Interviewer: What chemical problem does this site pose?

Designer: The target, a MarR family transcriptional regulator from Weeksellaceae, presents a helix rich in nonpolar side chains beside strands carrying charged ones. A binder has to cover the greasy surface while giving nearby charges either partners or access to water. All structures and binding changes here are computed, with nothing measured at the bench.

Interviewer: The target sequence, possibly one domain of the protein, is: MKQHNINSGNCPLLNAMSALGNKWKPIIILVINTRTLRFGQIATRIHVISRKVLTDQLRELEEKGLILREEFKELPPRVEYSLTEKGLALLPILHMLEDWEKQYEIKKVLSEDESLSL

The starting design, a 90-residue helical minibinder, is: SEEELEELMELFRKAIAKSLKELEEQIIALSKKLKRLKEEGAPEEEIEKTARRLGDHKRAFKFISSITEEEIRNFIKMVEKAAEAAASGN

Modelled complex:
């Protein structure tokens, strides 16, 4: 892994793990992706997440510089969430983890099913 | 093993390509939106937001595009080390 932001002497993996500290943060980042979403749209896409947990997670992601919360003056006020440059830069890592899990499970299931079915 | 490393390298290459495609599509969309907003005299707030998002996407695209094969290999080895440490009780 390139220590791009930490060729200044930091541990890149430790920083990444700190920024992604629970299951919700990677999921939220992947759900937002390159889009701009409102709170309700995020909540709908992750419908198993409680509103309180989502609120807390979005605040923490904003504090870590991974998402941007923007409020627009209109009636009622519109609040939108998007990934920052740092958040967008994490997408390949999160896609790799997602694809690795899918690829492993698909190969395991197909191998076992083919053996049992044949 | 070297075979397992190459499989993980290929997965990461695919993830990079996917992210670059997604970013490129959004950069194009944001560029068109920004041009339209300026031509229409949209609120300054909307123009500034769109320009910031475009900049963030372009910088992320540039960063991800600069990832080398050696950097991918080092990242995979680092993740494997962390996974082994977690499996050993921490």
């Amino acid at each position: 892994m390139k220590q791009h932001n930490i060729n200044s002497g930091n541990c890149p993996l430790l920083n990444a793990m700190s920024a992604l500290g629970n299951k919700w943060k990677p999921i939220i980042i992947l759900v937002i992706n390159t889009r701009t979403l409102r709170f309700g749209q995020i909540a709908t896409r992750i419908h198993v997440i409680s509103r309180k947990v989502l609120t807390d997670q979005l605040r923490e992601l904003e504090e870590k510089g991974l998402i941007l919360r923007e409020e627009f003056k209109e009636l009622p006020p519109r609040v939108e969430y998007s990934l920052t440059e740092k958040g967008l830069a994490l997408l390949p890592i999160l896609h790799m983890l997602e694809d690795w899990e899918k690829q492993y499970e698909i190969k395991k299931v197909l191998s076992e099913d083919e053996s049992l079915s044949l | 093993s070297e075979e397992e490393l190459e499989e993980l390298m290929e997965l990461f290459r695919k993830a990079i390509a996917k992210s670059l495609k997604e970013l490129e599509e959004q950069i194009i969309a944001l560029s068109k939106k920004l041009k339209r907003l300026k031509e229409e005299g949209a609120p300054e707030e909307e123009i500034e937001k769109t320009a910031r998002r475009l900049g963030d996407h372009k910088r992320a695209f540039k960063f991800i595009s600069s990832i080398t094969e050696e950097e991918i290999r080092n990242f995979i080895k680092m993740v494997e080390k962390a996974a082994e440490a977690a499996a050993s009780g921490n």

What does H57->F do in the binder's second helix?

Designer: H57 rests against target T34 and L88. The mutation is expected to leave affinity about the same. Phenylalanine touches the same residues, suggesting that either ring can cover this spot. The starting design remains the parent, meaning the best design so far, on which each mutant is built and against which it is judged.

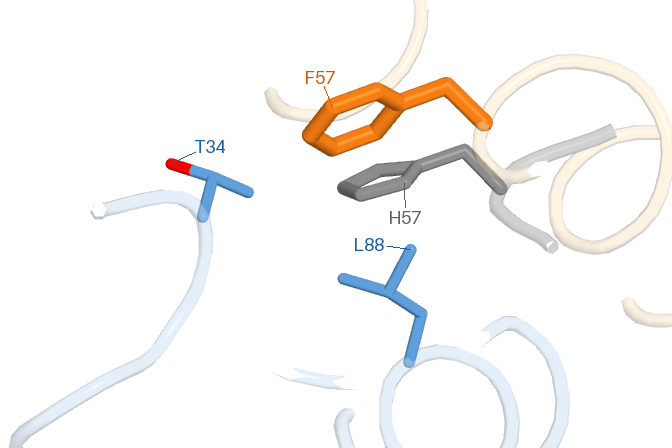
H57->F near target T34 and L88, with the old side chain gray, the new one orange and target residues blue. Only one of the repeated predictions is pictured each time, with dashes for its possible hydrogen bonds; some don't hold up in repeat predictions, and the text doesn't count them.

Interviewer: What about K49->R, in the same helix?

Designer: K49 lies against E70 and F72 on a target strand. Arginine is predicted to boost binding and is carried forward. It keeps both contacts and forms a salt bridge with target E70, so its broad, positively charged tip may meet that carboxylate more readily in this parent.

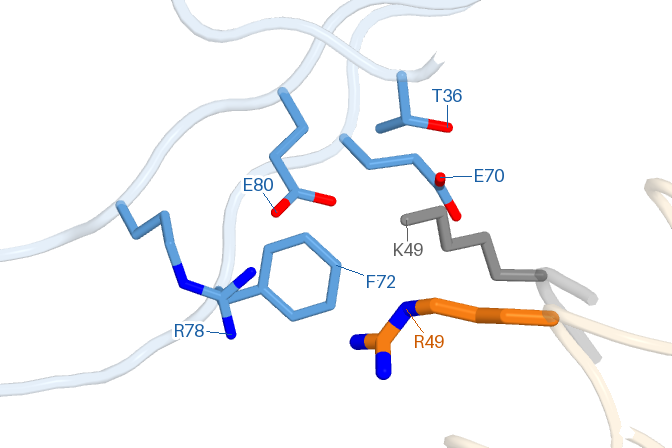
K49->R with target T36, E70, F72, R78 and E80.

Interviewer: How does S19->F + L23->M fare?

Designer: Both sit in the binder's first helix, S19 against target P92 and L23 against target L88. Together they are expected to reduce affinity sharply. The mutant has no reliable modelled placement, so there are no new contacts to read. Crowding is plausible, but the pair alone cannot show which mutation is responsible.

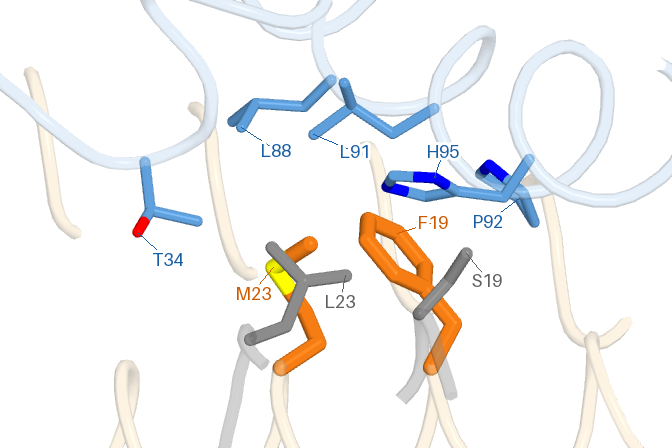
S19->F + L23->M with target T34, L88, L91, P92 and H95.

Interviewer: And I76->N, in the third helix?

Designer: I76 has no consistent contact with the target. Even so, asparagine is predicted to diminish binding. It makes no steady contact either, while binder F12, F75 and M78 lose their contacts with target P92, I93 and L13, respectively. A polar residue less suited to a helix may disturb how these neighbours are presented.

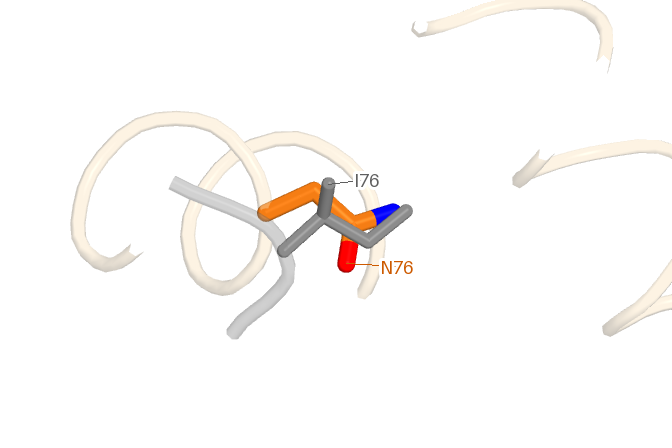
I76->N, with no target residue close enough to draw.

Interviewer: What happens with F12->R?

Designer: F12, in the first helix, covers target P92 and M96. This mutation is predicted to diminish binding greatly, and no dependable arrangement of the complex emerges. The likely problem is placing a charge on a nonpolar patch, where it would shed water without gaining a partner.

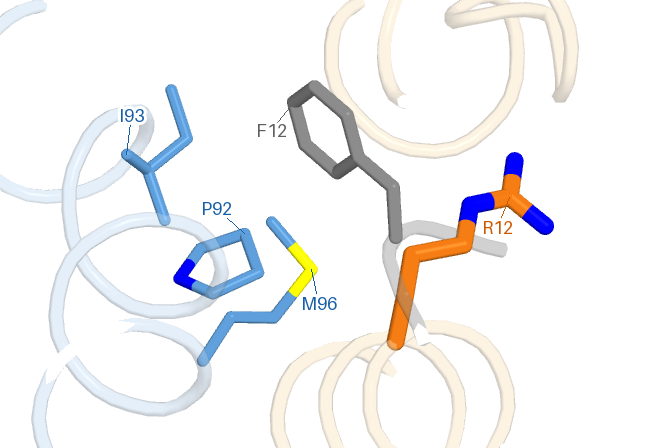
F12->R with target P92, I93 and M96.

Interviewer: What does S19->T do?

Designer: S19 touches target P92. Predicted binding is essentially unchanged, so serine stays. Threonine reaches target L91 as well as P92; its extra methyl group apparently fits but adds little.

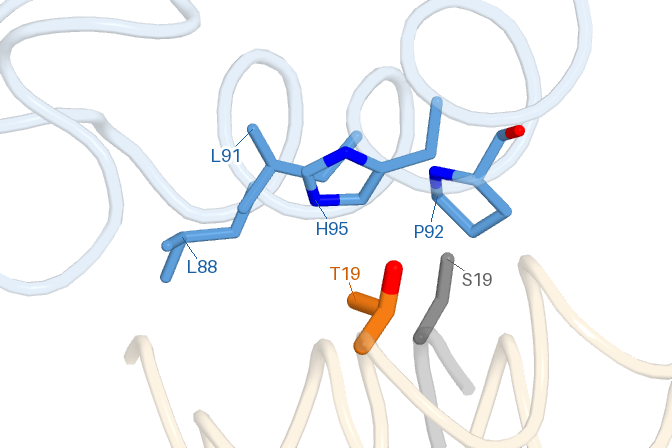
S19->T with target L88, L91, P92 and H95.

Interviewer: And L23->I, a helical turn away?

Designer: L23 leans on target L88. Isoleucine is expected to enhance affinity, and it joins R49 in the parent. It still meets L88, and binder S19 now reaches target L91. Moving the side chain's branch closer to the backbone may let the helices settle together better without adding bulk.

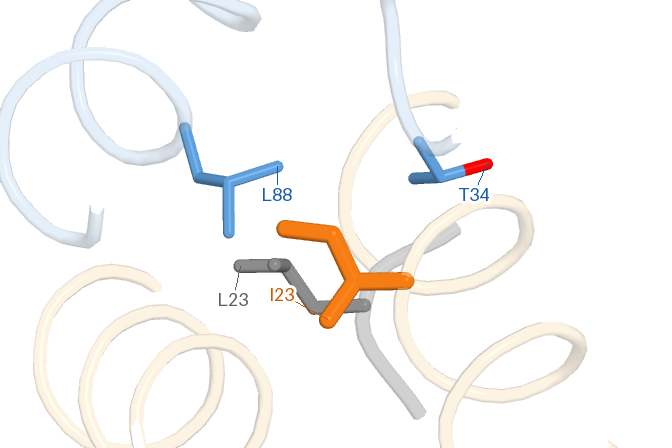
L23->I with target T34 and L88.

Interviewer: How does I76->N behave in this parent?

Designer: Here I76 just grazes target M96. Once again the mutation is expected to reduce affinity. Asparagine also grazes M96, and the salt bridge from binder R49 to target E70, absent in this parent, reappears. Those contacts do not explain the loss, which may arise within the binder's own fold.

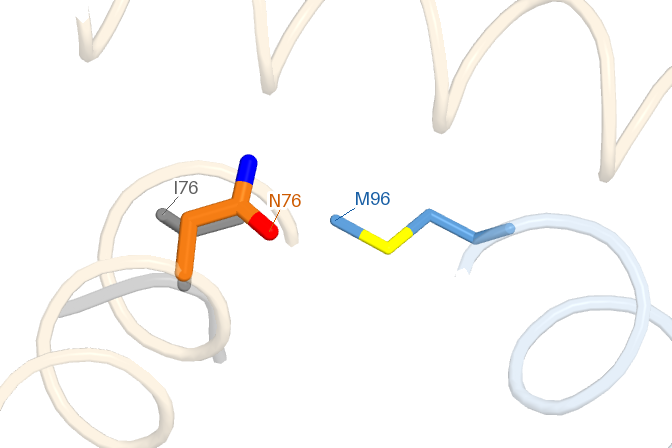
I76->N with target M96.

Interviewer: What about A15->S?

Designer: A15, in the first helix, nestles among target P92, H95 and M96. Expected affinity holds level, and alanine stays. Serine preserves those contacts and adds a hydrogen bond to the M96 backbone. That bond may only repay the cost of taking a hydroxyl out of water.

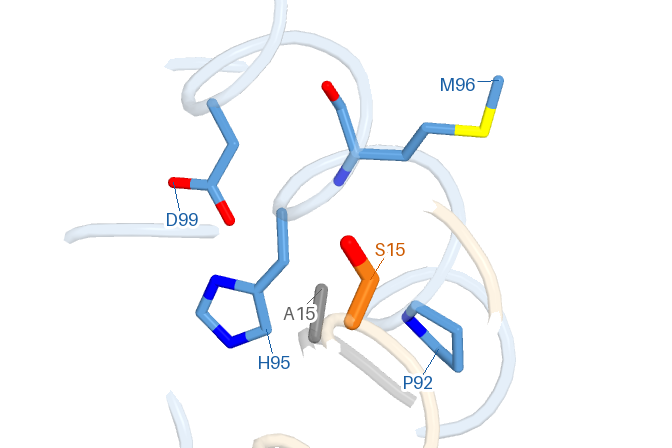
A15->S with target P92, H95, M96 and D99.

Interviewer: What comes of I76->N + E80->L?

Designer: In the binder's third helix, I76 brushes target M96 and E80 has no regular partner on the target. The pair is predicted to boost binding, so both mutations enter the parent. N76 still only brushes M96, but L80 now lies against target W100. Binder L8 shifts from M96 to W100, F75 gains M96, and A60 gains target E85, although binder S19 loses target L91 and Q26 loses its hydrogen bond to the target T34 backbone.

Because I76->N alone is unfavorable in the same parent, leucine probably supplies the benefit by covering the tryptophan's broad ring. No mutant shows E80->L by itself.

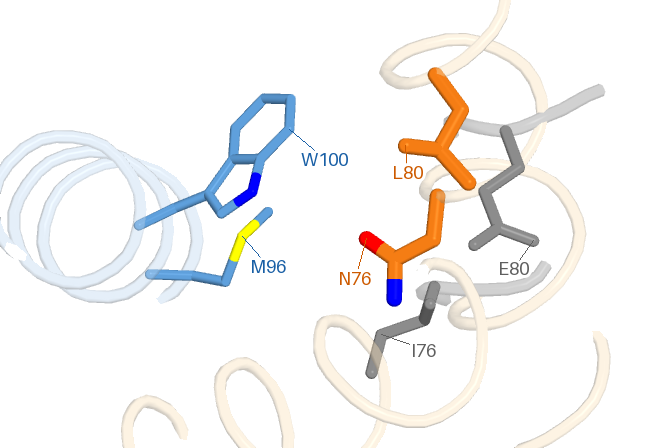
I76->N + E80->L with target M96 and W100.

Interviewer: What does S19->F do on its own?

Designer: In the current parent, S19 contacts target P92. Phenylalanine is expected to reduce affinity. Its ring touches target L91, P92 and H95, but binder A15 loses target M96, I23 loses target L88, and E22 loses its hydrogen bond to target H95. It seems to wedge apart a closely fitted region that has room for serine or threonine.

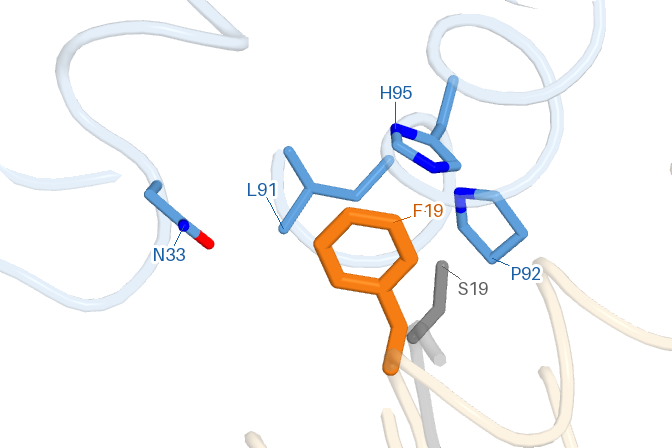
S19->F with target N33, L91, P92 and H95.

Interviewer: And E71->D + M78->A?

Designer: Both are in the binder's third helix, where E71 has no lasting target contact and M78 touches target I6. Predicted binding hardly moves, and neither is kept. D71 skims target L13, while A78 has no steady partner. The methionine contact looks dispensable, though the two mutations could offset each other.

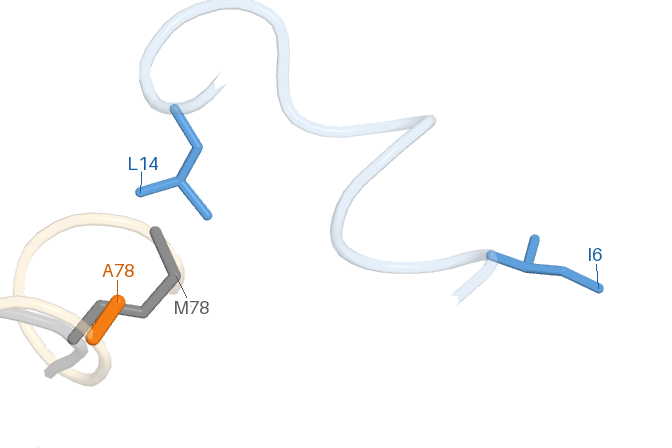
M78->A with target I6 and L14.

Interviewer: How does E7->Q fare?

Designer: E7, early in the first helix, forms a salt bridge with target K107. Affinity is expected to stay much the same, so the parent stands. Glutamine gives up the bridge and only lightly touches target Q103. A charge pair at the rim may be worth little because water competes for both partners.

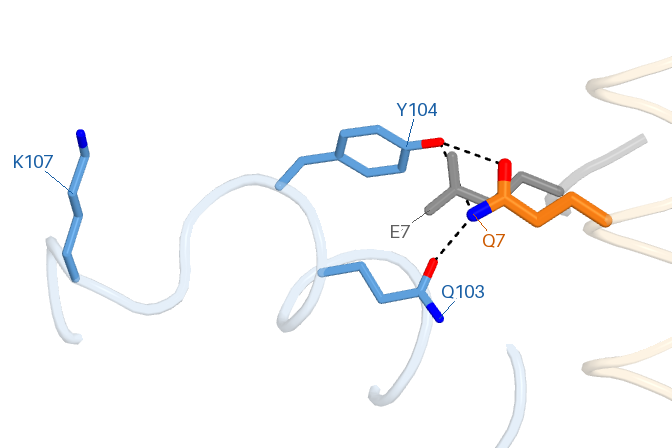
E7->Q with target Q103, Y104 and K107.

Interviewer: What about its neighbour, L8->Y?

Designer: L8 sits against target W100. Tyrosine is predicted to diminish binding. It contacts target M96 and W100 and hydrogen bonds to the latter, while binder S19 regains target L91. However, binder F75 loses target I93 and M96, and A60 loses target E85. The larger ring may gain its contacts at the expense of more useful packing elsewhere.

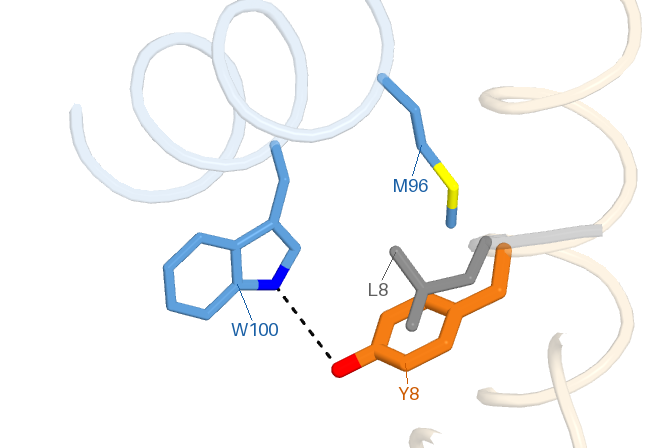
L8->Y with target M96 and W100.

Interviewer: What does E71->D do alone?

Designer: Binder E71 has no persistent contact with the target. Shortening it makes no appreciable difference to predicted binding, and glutamate stays. Aspartate also finds no steady partner, and it preserves the negative charge, which may be why it is tolerated.

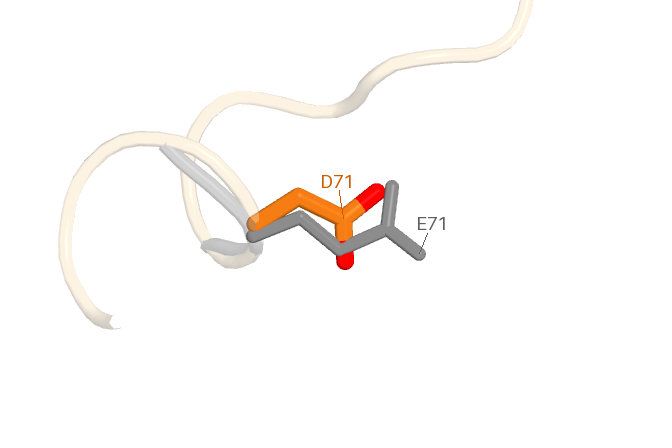
E71->D, with the old binder laid onto the new pose and no target residue close enough to draw.

Interviewer: And A15->S in the present parent?

Designer: A15 still sits among target P92, H95 and M96. Again, expected affinity is about level and the parent is retained. Serine keeps those contacts and makes the same hydrogen bond to the M96 backbone, while binder L11 loses target D99. Either small side chain appears to suit this spot.

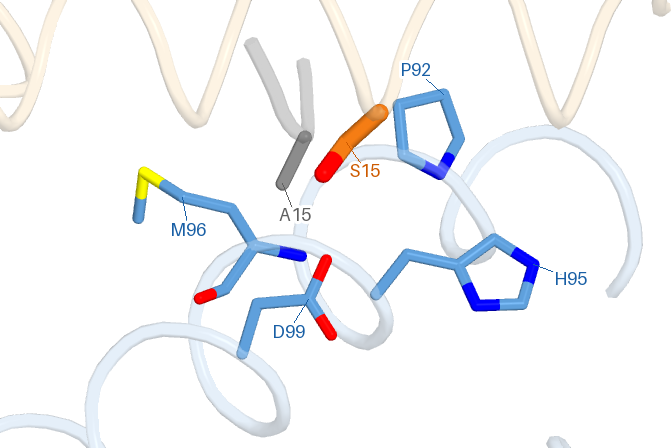
A15->S beside target P92, H95, M96 and D99.

Interviewer: What happens with E71->I?

Designer: Binder E71 still lacks a steady target partner. Isoleucine is expected to reduce affinity severely. The complex cannot be modelled with confidence, so contacts offer no explanation. Since aspartate is tolerated, an acidic or at least polar residue may help maintain this part of the binder or its orientation.

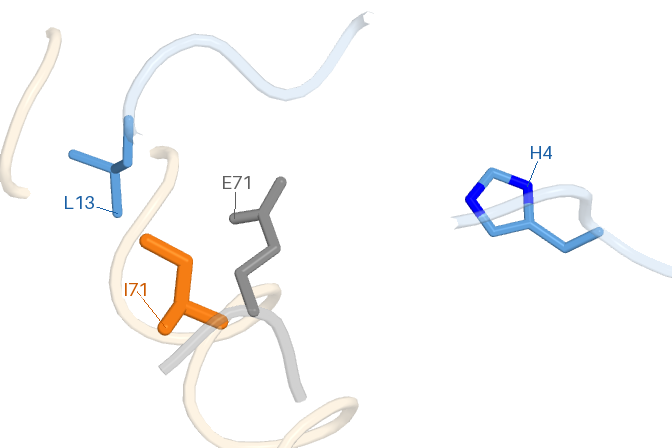
E71->I with target H4 and L13.

Interviewer: How about R49->A?

Designer: In this parent, R49 lies against target E70 and F72 without the earlier salt bridge. Alanine is predicted to boost binding and is carried forward. It keeps the F72 contact. Binder E45 now meets F72 and hydrogen bonds to the target K73 backbone, and binder E46 forms a salt bridge with target R78. Binder R53 gives up hydrogen bonds to target T36 and the T34 backbone.

Arginine may improve on lysine when it pairs with E70, whereas here a short side chain may let its neighbours approach the target strands. The two comparisons involve different parents, so they need not conflict.

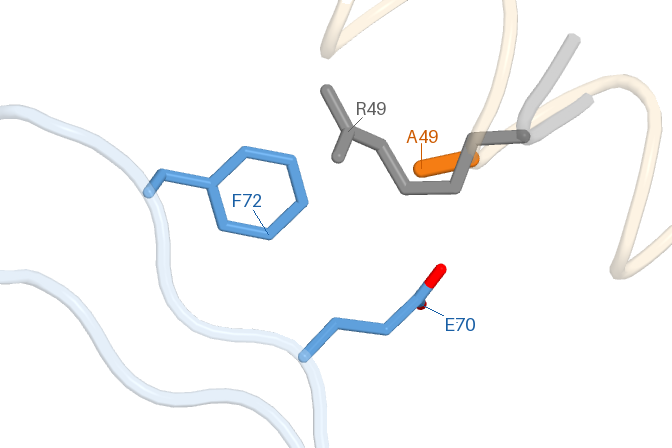
R49->A with target E70 and F72.

Interviewer: Which design comes out best overall?

Designer: It carries L23->I + K49->A + I76->N + E80->L relative to the start, a combination expected to enhance affinity greatly, and its interface is modelled with confidence. Its sequence is: SEEELEELMELFRKAIAKSLKEIEEQIIALSKKLKRLKEEGAPEEEIEATARRLGDHKRAFKFISSITEEEIRNFNKMVLKAAEAAASGN

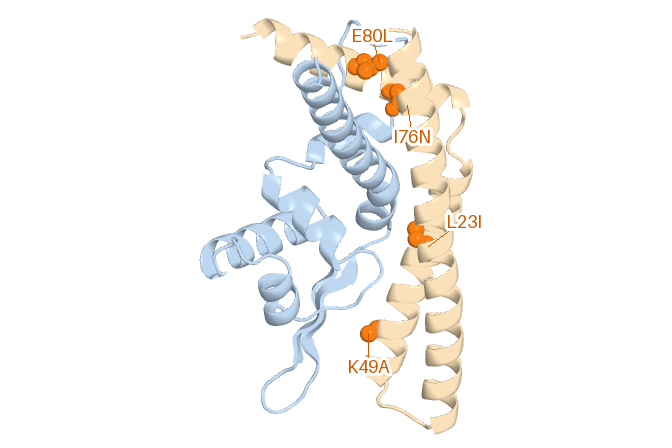
The whole final complex, with the target pale blue, the binder pale orange and side chains that differ from the start as orange spheres.

Interviewer: What does this target want from a binder?

Designer: The predictions favor closely fitted nonpolar cover along the target helix from L88 to W100. Binder F12 lies over target P92, I93 and M96, with binder F75 alongside. Isoleucine suits binder position 23 against target L88, and leucines at 8 and 80 suit target W100. Position 15 accepts alanine or serine, 19 serine or threonine, and 57 histidine or phenylalanine.

Beside the target strands, the predictions favor alanine at binder position 49 in the final setting, with charged neighbours making the salt bridges: binder E46 with target R78, and binder R52 and R53 with target E70.

They argue against arginine at binder position 12, bulky rings at 8 or 19, and isoleucine in place of the acid at 71. Asparagine at 76 is unfavorable alone and probably just a passenger in the best design. An added hydrogen bond or contact is not enough to raise predicted affinity, especially when the surrounding packing has to give way for it.